# Nanobody mutations against a MarR family regulator

The target is a MarR family winged helix-turn-helix transcriptional regulator from Thermodesulfobacteriota, or possibly one domain of it. The binder is a 124-residue nanobody.

Target sequence: MLNNTLAARLKASGIDMTSEQWGAIIILLNEGAMSQGHLGERLHLEKSSVSRLTNGLEKRGWIERTKDSKDSRQRLVEPTPKALETAEQCAIIARSIHEEAQLGMNESEMIASRSLLTKIIKNLEGASK

Starting nanobody: QVQLQESGGGLVQAGGSLRLSCAASGRTSRVYTMGWFRQAPGKEREFVAAIMSATGYTYDADSVKGRFAISRDNAKNTVYLQMNSLKPEDTAVYYCAATRLVGFPEGEEDFNYWGQGTQVTVSS

Folding the sequences together gives this model.
Amino acid sequence: MLNNTLAARLKASGIDMTSEQWGAIIILLNEGAMSQGHLGERLHLEKSSVSRLTNGLEKRGWIERTKDSKDSRQRLVEPTPKALETAEQCAIIARSIHEEAQLGMNESEMIASRSLLTKIIKNLEGASK
Amino acid sequence: QVQLQESGGGLVQAGGSLRLSCAASGRTSRVYTMGWFRQAPGKEREFVAAIMSATGYTYDADSVKGRFAISRDNAKNTVYLQMNSLKPEDTAVYYCAATRLVGFPEGEEDFNYWGQGTQVTVSS
């Protein structure tokens, strides 16, 4: 229910981002540039799936590719400034949905709910390895 | 490494105002959220306010809402905390903090970089 509402509001705000794309962007922002293979490991994706994901992210301007200075055959993916802005917009929208879902809650319940949301976002940002 | 330096603390009468500054230096390109915490004697360090680096979106603790405002000067890599309508309960050491987390970090454990702190004392 919350994921469907989030997707609808992101689309209405002009943000056409899947949950998979969101997860990838958050990991890259938190950890920085990494190989496509390493990103696939973090997302539990097979090589063809992570390749399709990163191609899509690049077309949207959310990542760019750079050569690894230690191995010129290896490409690194890294987040762009646009990715950070988009991720912040997504987080703001997600928080507003969560606050709407707090209808009828007392202050103590709202504080606990916000703390839980922060932990969920933190886990999606790759803080849990 | 990221280094944070607070300034602007001091003694002020209740009802007064004070503006804290925090200058960031070093590898700041991946500092995505900066904010302020405070610690009164014998109490836990508590969240005050934070600002997101790309959008400039701000959020603050209920205890300071409407009285404190966080802002940022991107050209100087400096974050400010404007504190109005100060109360004796606002007396604390104020710490600048920074993190690479995106979202709404509010816990002490969410922040990776800390300043040395600046004392704010509000007399009755």

The site is mostly helical. One stretch of the target contributes I26, L29 and N30, and another runs from L84 to R95, mixing nonpolar side chains with glutamates. Numbering is sequential along each chain and follows no antibody scheme. All structures and binding outcomes here are computed, not measured.

## Design 1: R30D+T55N

The R30D+T55N variant is predicted to bind less tightly than the starting design. In CDR1, R30 hydrogen-bonds to the backbone of target N30, while D30 finds no lasting partner. In CDR2, N55 keeps the hydrogen bonds and packing that threonine has with target E88. Binder E106 also loses its salt bridge to target R95. Placing an acid near target E31 may contribute, and neither mutation is kept.

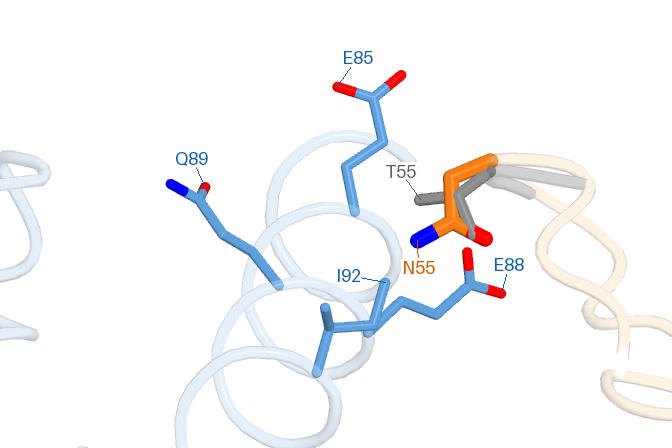
T55N beside target E85, E88, Q89 and I92, with the old side chain in gray, the new one in orange and target residues in blue. Dashes in these pictures mark polar contacts in a single prediction; a bond that most other predictions lack is treated as absent in the text.

## Design 2: Y57E+E106Y

Versus the starting design, Y57E+E106Y binds worse in the model. E57 in CDR2 still lies against target I92, but offers a charged group where there was a ring. In CDR3, Y106 trades the salt bridge with target R95 for packing on target H98 and R114. Binder V102 and F104 lose contact with target E88 and I92, respectively, and gains along CDR2 apparently do not compensate.

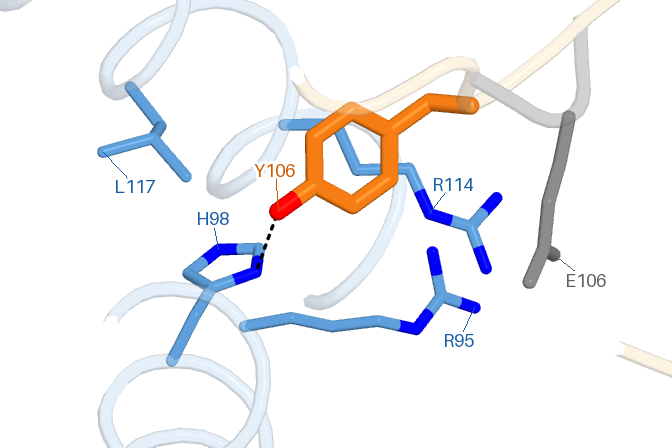
E106Y near target R95, H98, R114 and L117, with the old binder overlaid on the new pose.

## Design 3: Y32N+S53Q

When Y32N+S53Q is introduced, the predicted complex is weaker. Y32 in CDR1 rests against target L29 and L84 and hydrogen-bonds to the L29 backbone. The shorter asparagine retains only L84. In CDR2, Q53 gives up serine's backbone hydrogen bond to target E88 and hardly reaches that residue. Either loss could matter.

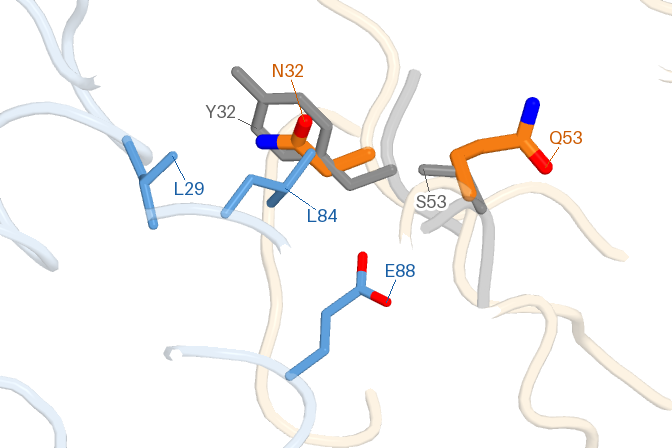
Y32N and S53Q with target L29, L84 and E88.

## Design 4: Y57Q+V102S

For Y57Q+V102S, the prediction is a large drop in affinity. Q57 maintains contact with target I92. In CDR3, however, V102 sits against target I26, A87 and E88, and serine leaves all of these, only grazing target E125. A small polar side chain is probably a poor match for this largely nonpolar patch, though the lost ring at 57 may add to the cost.

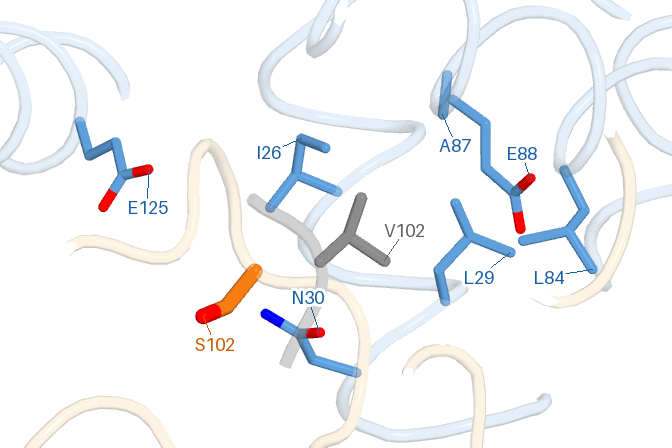
V102S with target I26, L29, N30, L84, A87, E88 and E125.

## Design 5: Y32R+T55V

Checked in silico, Y32R+T55V looks like a downgrade. R32 reproduces tyrosine's contacts with target L29 and L84, but brings a flexible, charged side chain to a leucine surface. V55 lies against target E85 and E88 and keeps the backbone hydrogen bond to E88, yet lacks the hydroxyl for threonine's side-chain bond. Binder V102 also slips off target E88. The starting nanobody remains the best design so far.

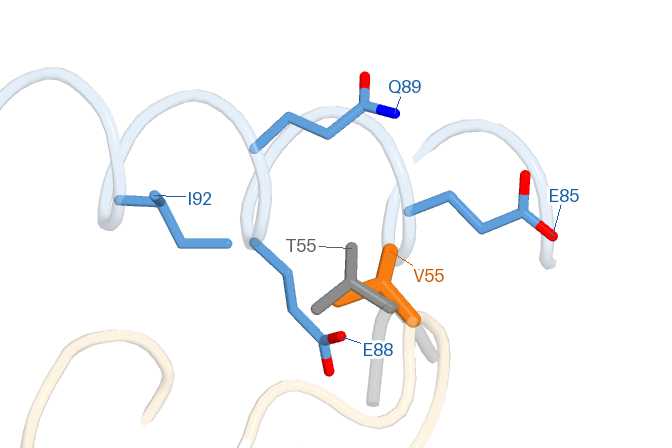
T55V with target E85, E88, Q89 and I92.

## Design 6: S53W+P105H

The S53W+P105H variant is expected to bind about as well as the starting design. W53 loses the backbone hydrogen bond to target E88 and only brushes it. In CDR3, P105 has a marginal contact with target T118, and histidine has no steady one. The contacts do not explain why these losses cost so little. Neither mutation is kept.

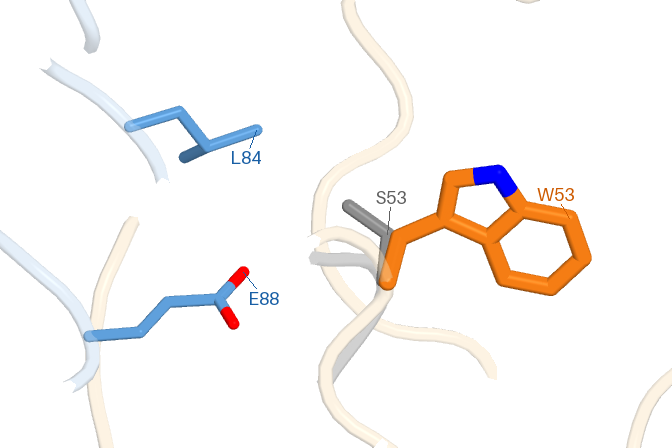
S53W with target L84 and E88.

## Design 7: R30Q+D110Q

Versus the starting design, R30Q+D110Q binds about equally well in the model. Q30 drops the hydrogen bond to the target N30 backbone, and Q110 in CDR3 drops the salt bridge to target K122. Meanwhile binder R100 gains a hydrogen bond to the target L29 backbone and packs against N30, which may offset the losses. Neither original contact seems essential here, but the pair is not adopted.

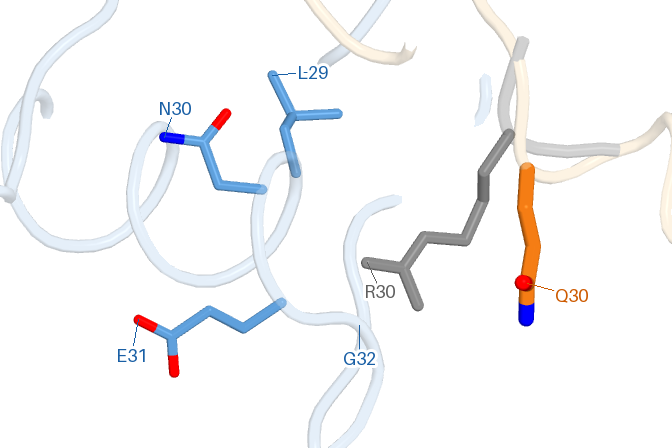
R30Q with target L29, N30, E31 and G32.

## Design 8: S53K+R100N

When S53K+R100N is introduced, the predicted complex is tighter. K53 preserves the backbone hydrogen bond to target E88 and adds packing on target L84, as lysine's long aliphatic stem allows. In CDR3, N100 hydrogen-bonds to the target N30 backbone just as arginine does, and binder R30 gains contact with target G32. The added packing is a plausible cause, although the mutations are not tested separately. Both carry forward in the new best design so far.

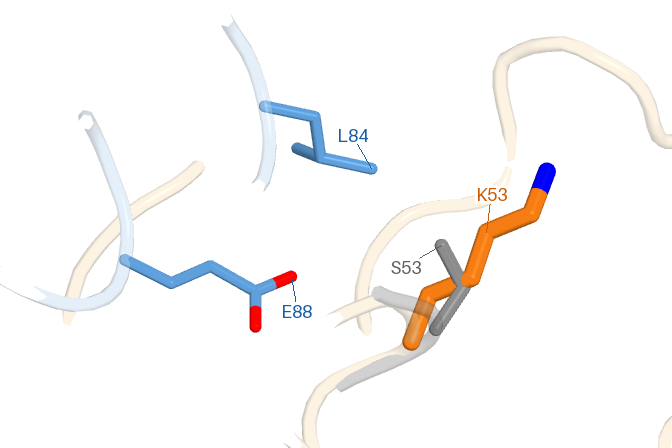
S53K with target L84 and E88.

## Design 9: T55R+E109L

T55R+E109L is predicted to be affinity-neutral against the best design so far. R55 spreads across target E85, E88, Q89 and I92 and forms a salt bridge with E85, but loses threonine's side-chain hydrogen bond to E88. Position 109 in CDR3 has no lasting contact as either residue. The cost of ordering and desolvating an arginine may cancel its broader reach, and the pair is dropped.

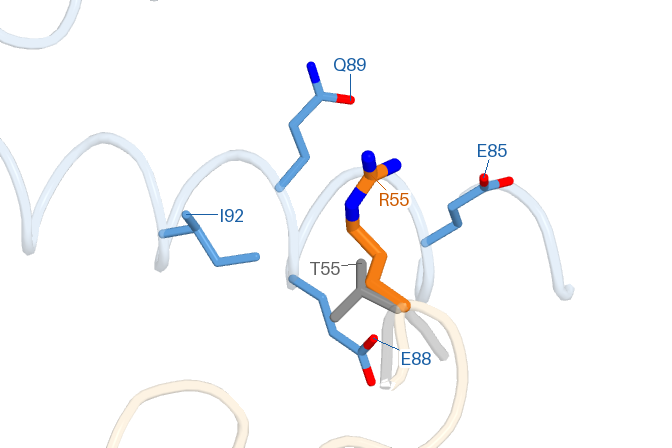
T55R with target E85, E88, Q89 and I92.

## Design 10: V102N+F104Y

Checked in silico, V102N+F104Y looks like a severe downgrade. In the best design so far, V102 contacts target A87 and E88, while F104 rests on target A91, I92 and R95. The variant cannot be placed on the target with confidence, so its contacts are unknown. Both mutations add polar groups where CDR3 meets a largely nonpolar surface, which may be the problem.

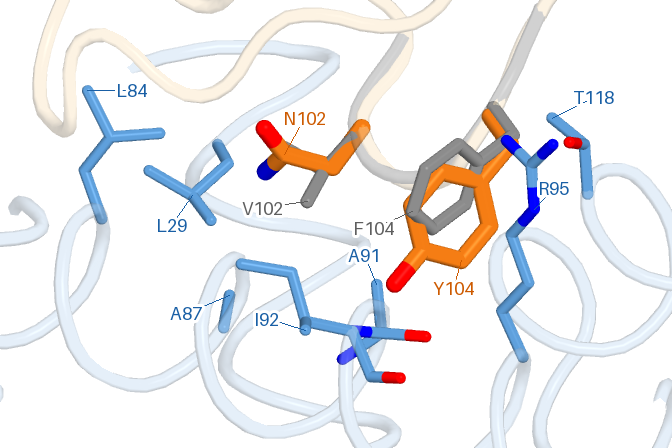
F104Y and V102N overlaid on the earlier design's pose, with target L29, L84, A87, A91, I92, R95 and T118.

## Design 11: Y57N+V102I

The Y57N+V102I variant is expected to bind about as well as the best design so far. N57 still touches target I92, and I102 adds target L84 to valine's contacts with A87 and E88. A gain at 102 could be balancing the smaller side chain at 57, or both changes could be nearly silent. Neither is carried forward.

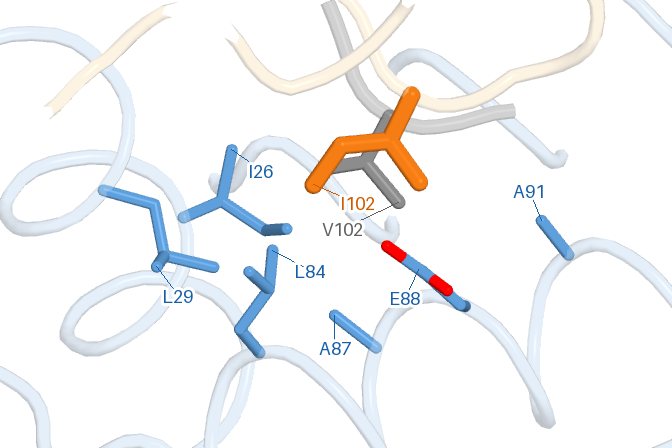
V102I with target I26, L29, L84, A87, E88 and A91.

## Design 12: K53Y+E106T

Versus the best design so far, K53Y+E106T binds about equally well in the model. Y53 matches lysine's packing on target L84 and its backbone hydrogen bond to E88, suggesting that a positive charge is not required. E106 by now only skims target R95 and R114, so threonine has little to lose by making no steady contact. K53 and E106 stay.

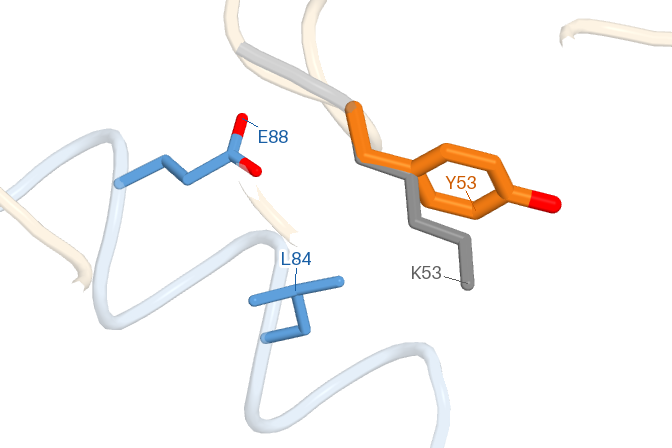
K53Y with target L84 and E88.

## Design 13: M52L+V102F

When M52L+V102F is introduced, the predicted complex is tighter. F102 extends beyond valine's contacts with target A87 and E88 to reach I26, L29, L84 and A91, and its backbone hydrogen-bonds to target N30. The ring thus bridges the two helical stretches, a likely source of the gain. In CDR2, L52 keeps methionine's contact with target E88 but not I92.

Nearby, binder T55 picks up target I92, Y57 reaches target R95, and R30 bonds to the target L29 backbone, while N100 loses its bond to target N30. Both mutations join the best design so far.

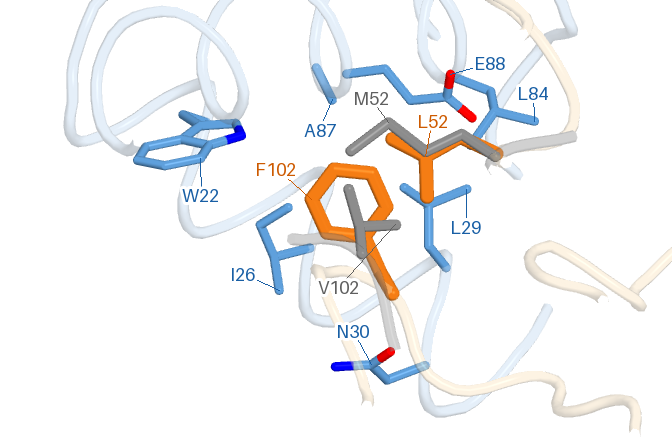
V102F and M52L with target W22, I26, L29, N30, L84, A87 and E88.

## Design 14: R30L+L101N

R30L+L101N is predicted to reduce affinity relative to the best design so far. R30 now hydrogen-bonds to the backbone of target L29 and N30, which a leucine side chain cannot do. Position 101 in CDR3 only grazes target N30, before and after. Binder F102 gains target W22, apparently to little effect. Arginine may matter more here than in design 7, where binder R100 was present to bond to the same stretch.

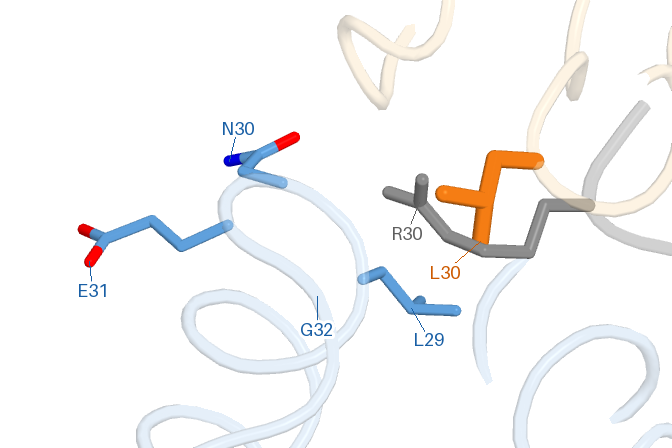
R30L with target L29, N30, E31 and G32.

## Design 15: L52F+Y57D

Checked in silico, L52F+Y57D looks like a downgrade from the best design so far. F52 adds target I92 to its contact with E88. D57 stays against target I92 but loses tyrosine's packing on R95. Despite further gains by binder T55, L101 and F102, a short acid beside an isoleucine may be too costly, or the ring at 52 may crowd its neighbors.

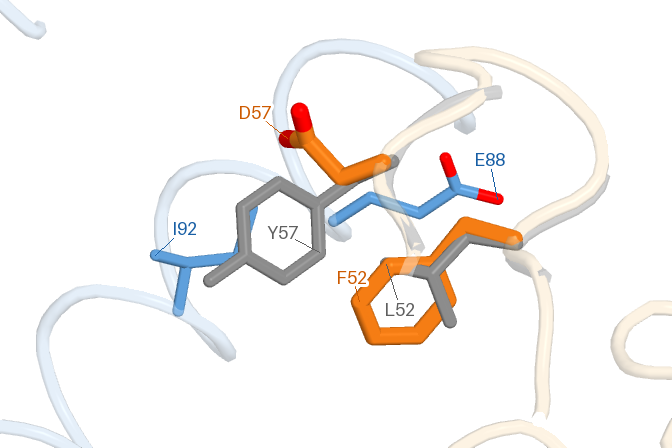
L52F and Y57D with target E88 and I92, the old binder overlaid on the new pose.

## Design 16: Y32V+Y59D

The Y32V+Y59D variant is expected to bind less tightly than the best design so far. Like asparagine earlier, V32 keeps target L84 but loses both packing and hydrogen bonding with L29. In CDR2, D59 replaces tyrosine's packing on target R95 with a salt bridge. Binder Y57 loses target R95, and R30 loses its bond to target L29. The new ion pair seems insufficient to cover these losses.

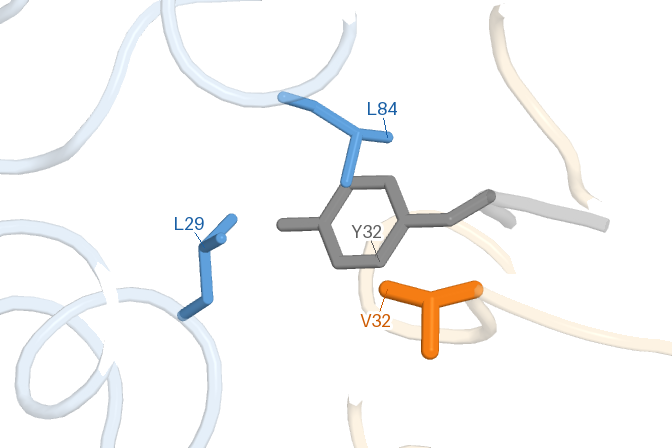
Y32V with target L29 and L84.

## Design 17: Y32W+T33V

Versus the best design so far, Y32W+T33V binds better in the model. W32 retains the packing on target L29 and L84 and the hydrogen bond to the L29 backbone. Position 33 in CDR1 has no lasting target contact either way. The unchanged partners do not explain the gain, though the larger ring may cover the leucines more fully, or valine may help shape the loop. Both mutations carry forward.

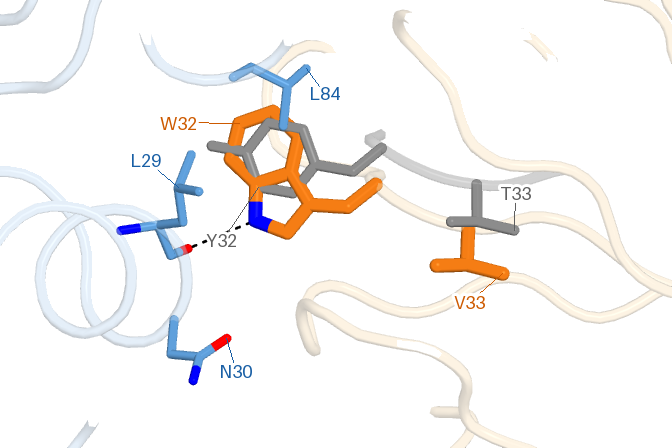
Y32W and T33V with target L29, N30 and L84.

## Design 18: T99S+F102V

When T99S+F102V is introduced, the predicted complex is weaker than that of the best design so far. V102 holds only target I26 and L29, giving up L84, A87, E88, A91 and the backbone hydrogen bond to N30. Binder Y57 also loses a hydrogen bond to target R95. Position 99 in CDR3 makes no steady contact as either residue, so the missing ring is the likelier cause.

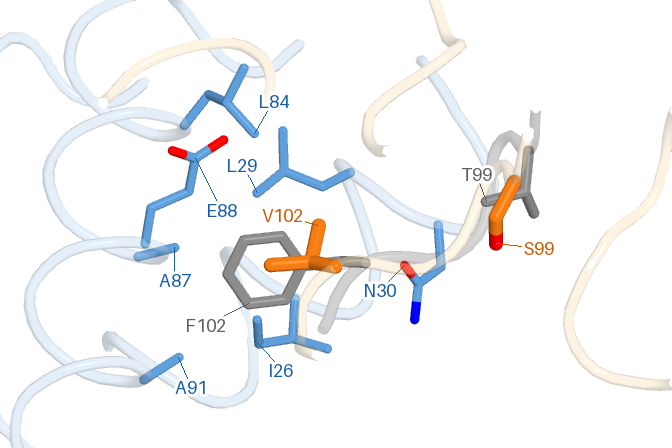
F102V and T99S with target I26, L29, N30, L84, A87, E88 and A91.

## The final design

Design 17 is the best overall, carrying Y32W+T33V+M52L+S53K+R100N+V102F. It is predicted to bind far better than the starting nanobody, with a confidently modeled interface.

Final nanobody: QVQLQESGGGLVQAGGSLRLSCAASGRTSRVWVMGWFRQAPGKEREFVAAILKATGYTYDADSVKGRFAISRDNAKNTVYLQMNSLKPEDTAVYYCAATNLFGFPEGEEDFNYWGQGTQVTVSS

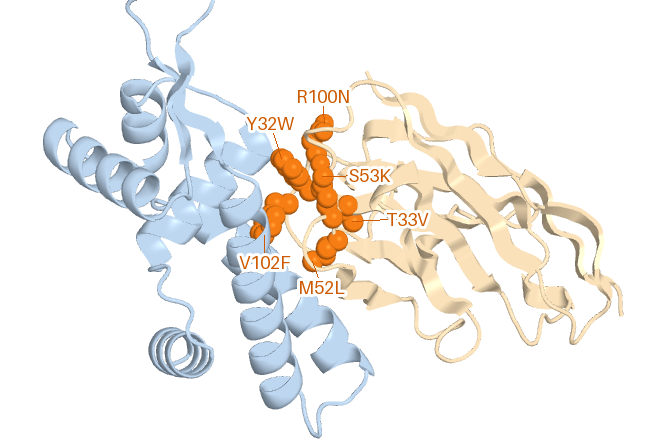
The whole final complex, with the target in pale blue, the binder in pale orange and side chains that differ from the start as orange spheres.

## What the predictions favor

Because the mutations come in pairs, preferences at single positions are inferences. The clearest is for a large hydrophobic side chain at binder 102, where phenylalanine spans target I26, L29, L84, A87 and A91. Binder F104 continues this coverage over target A91, I92 and R95. At binder 32, the predictions favor an aromatic ring that can also donate a hydrogen bond, with tryptophan covering target L29 and L84 and bonding to the L29 backbone.

CDR2 centers on target E88, which hydrogen-bonds to the backbone of binder 53 to 55 and to the T55 hydroxyl, with L52 packed alongside. Lysine or tyrosine at binder 53 reaches target L84. At the edges, binder Y57 covers target I92 and R95, and binder R30 bonds to the backbone of target L29 and N30, although some replacements at both positions are tolerated.

The predictions argue most strongly against small polar residues at binder 102. Variants with short or charged side chains at 32, acids at 30 or 57, or leucine at 30 also fare worse. Designs that add salt bridges to target E85 or R95 show no predicted gain, so the models favor covering the nonpolar surface between the helices while preserving the backbone hydrogen bonds around it.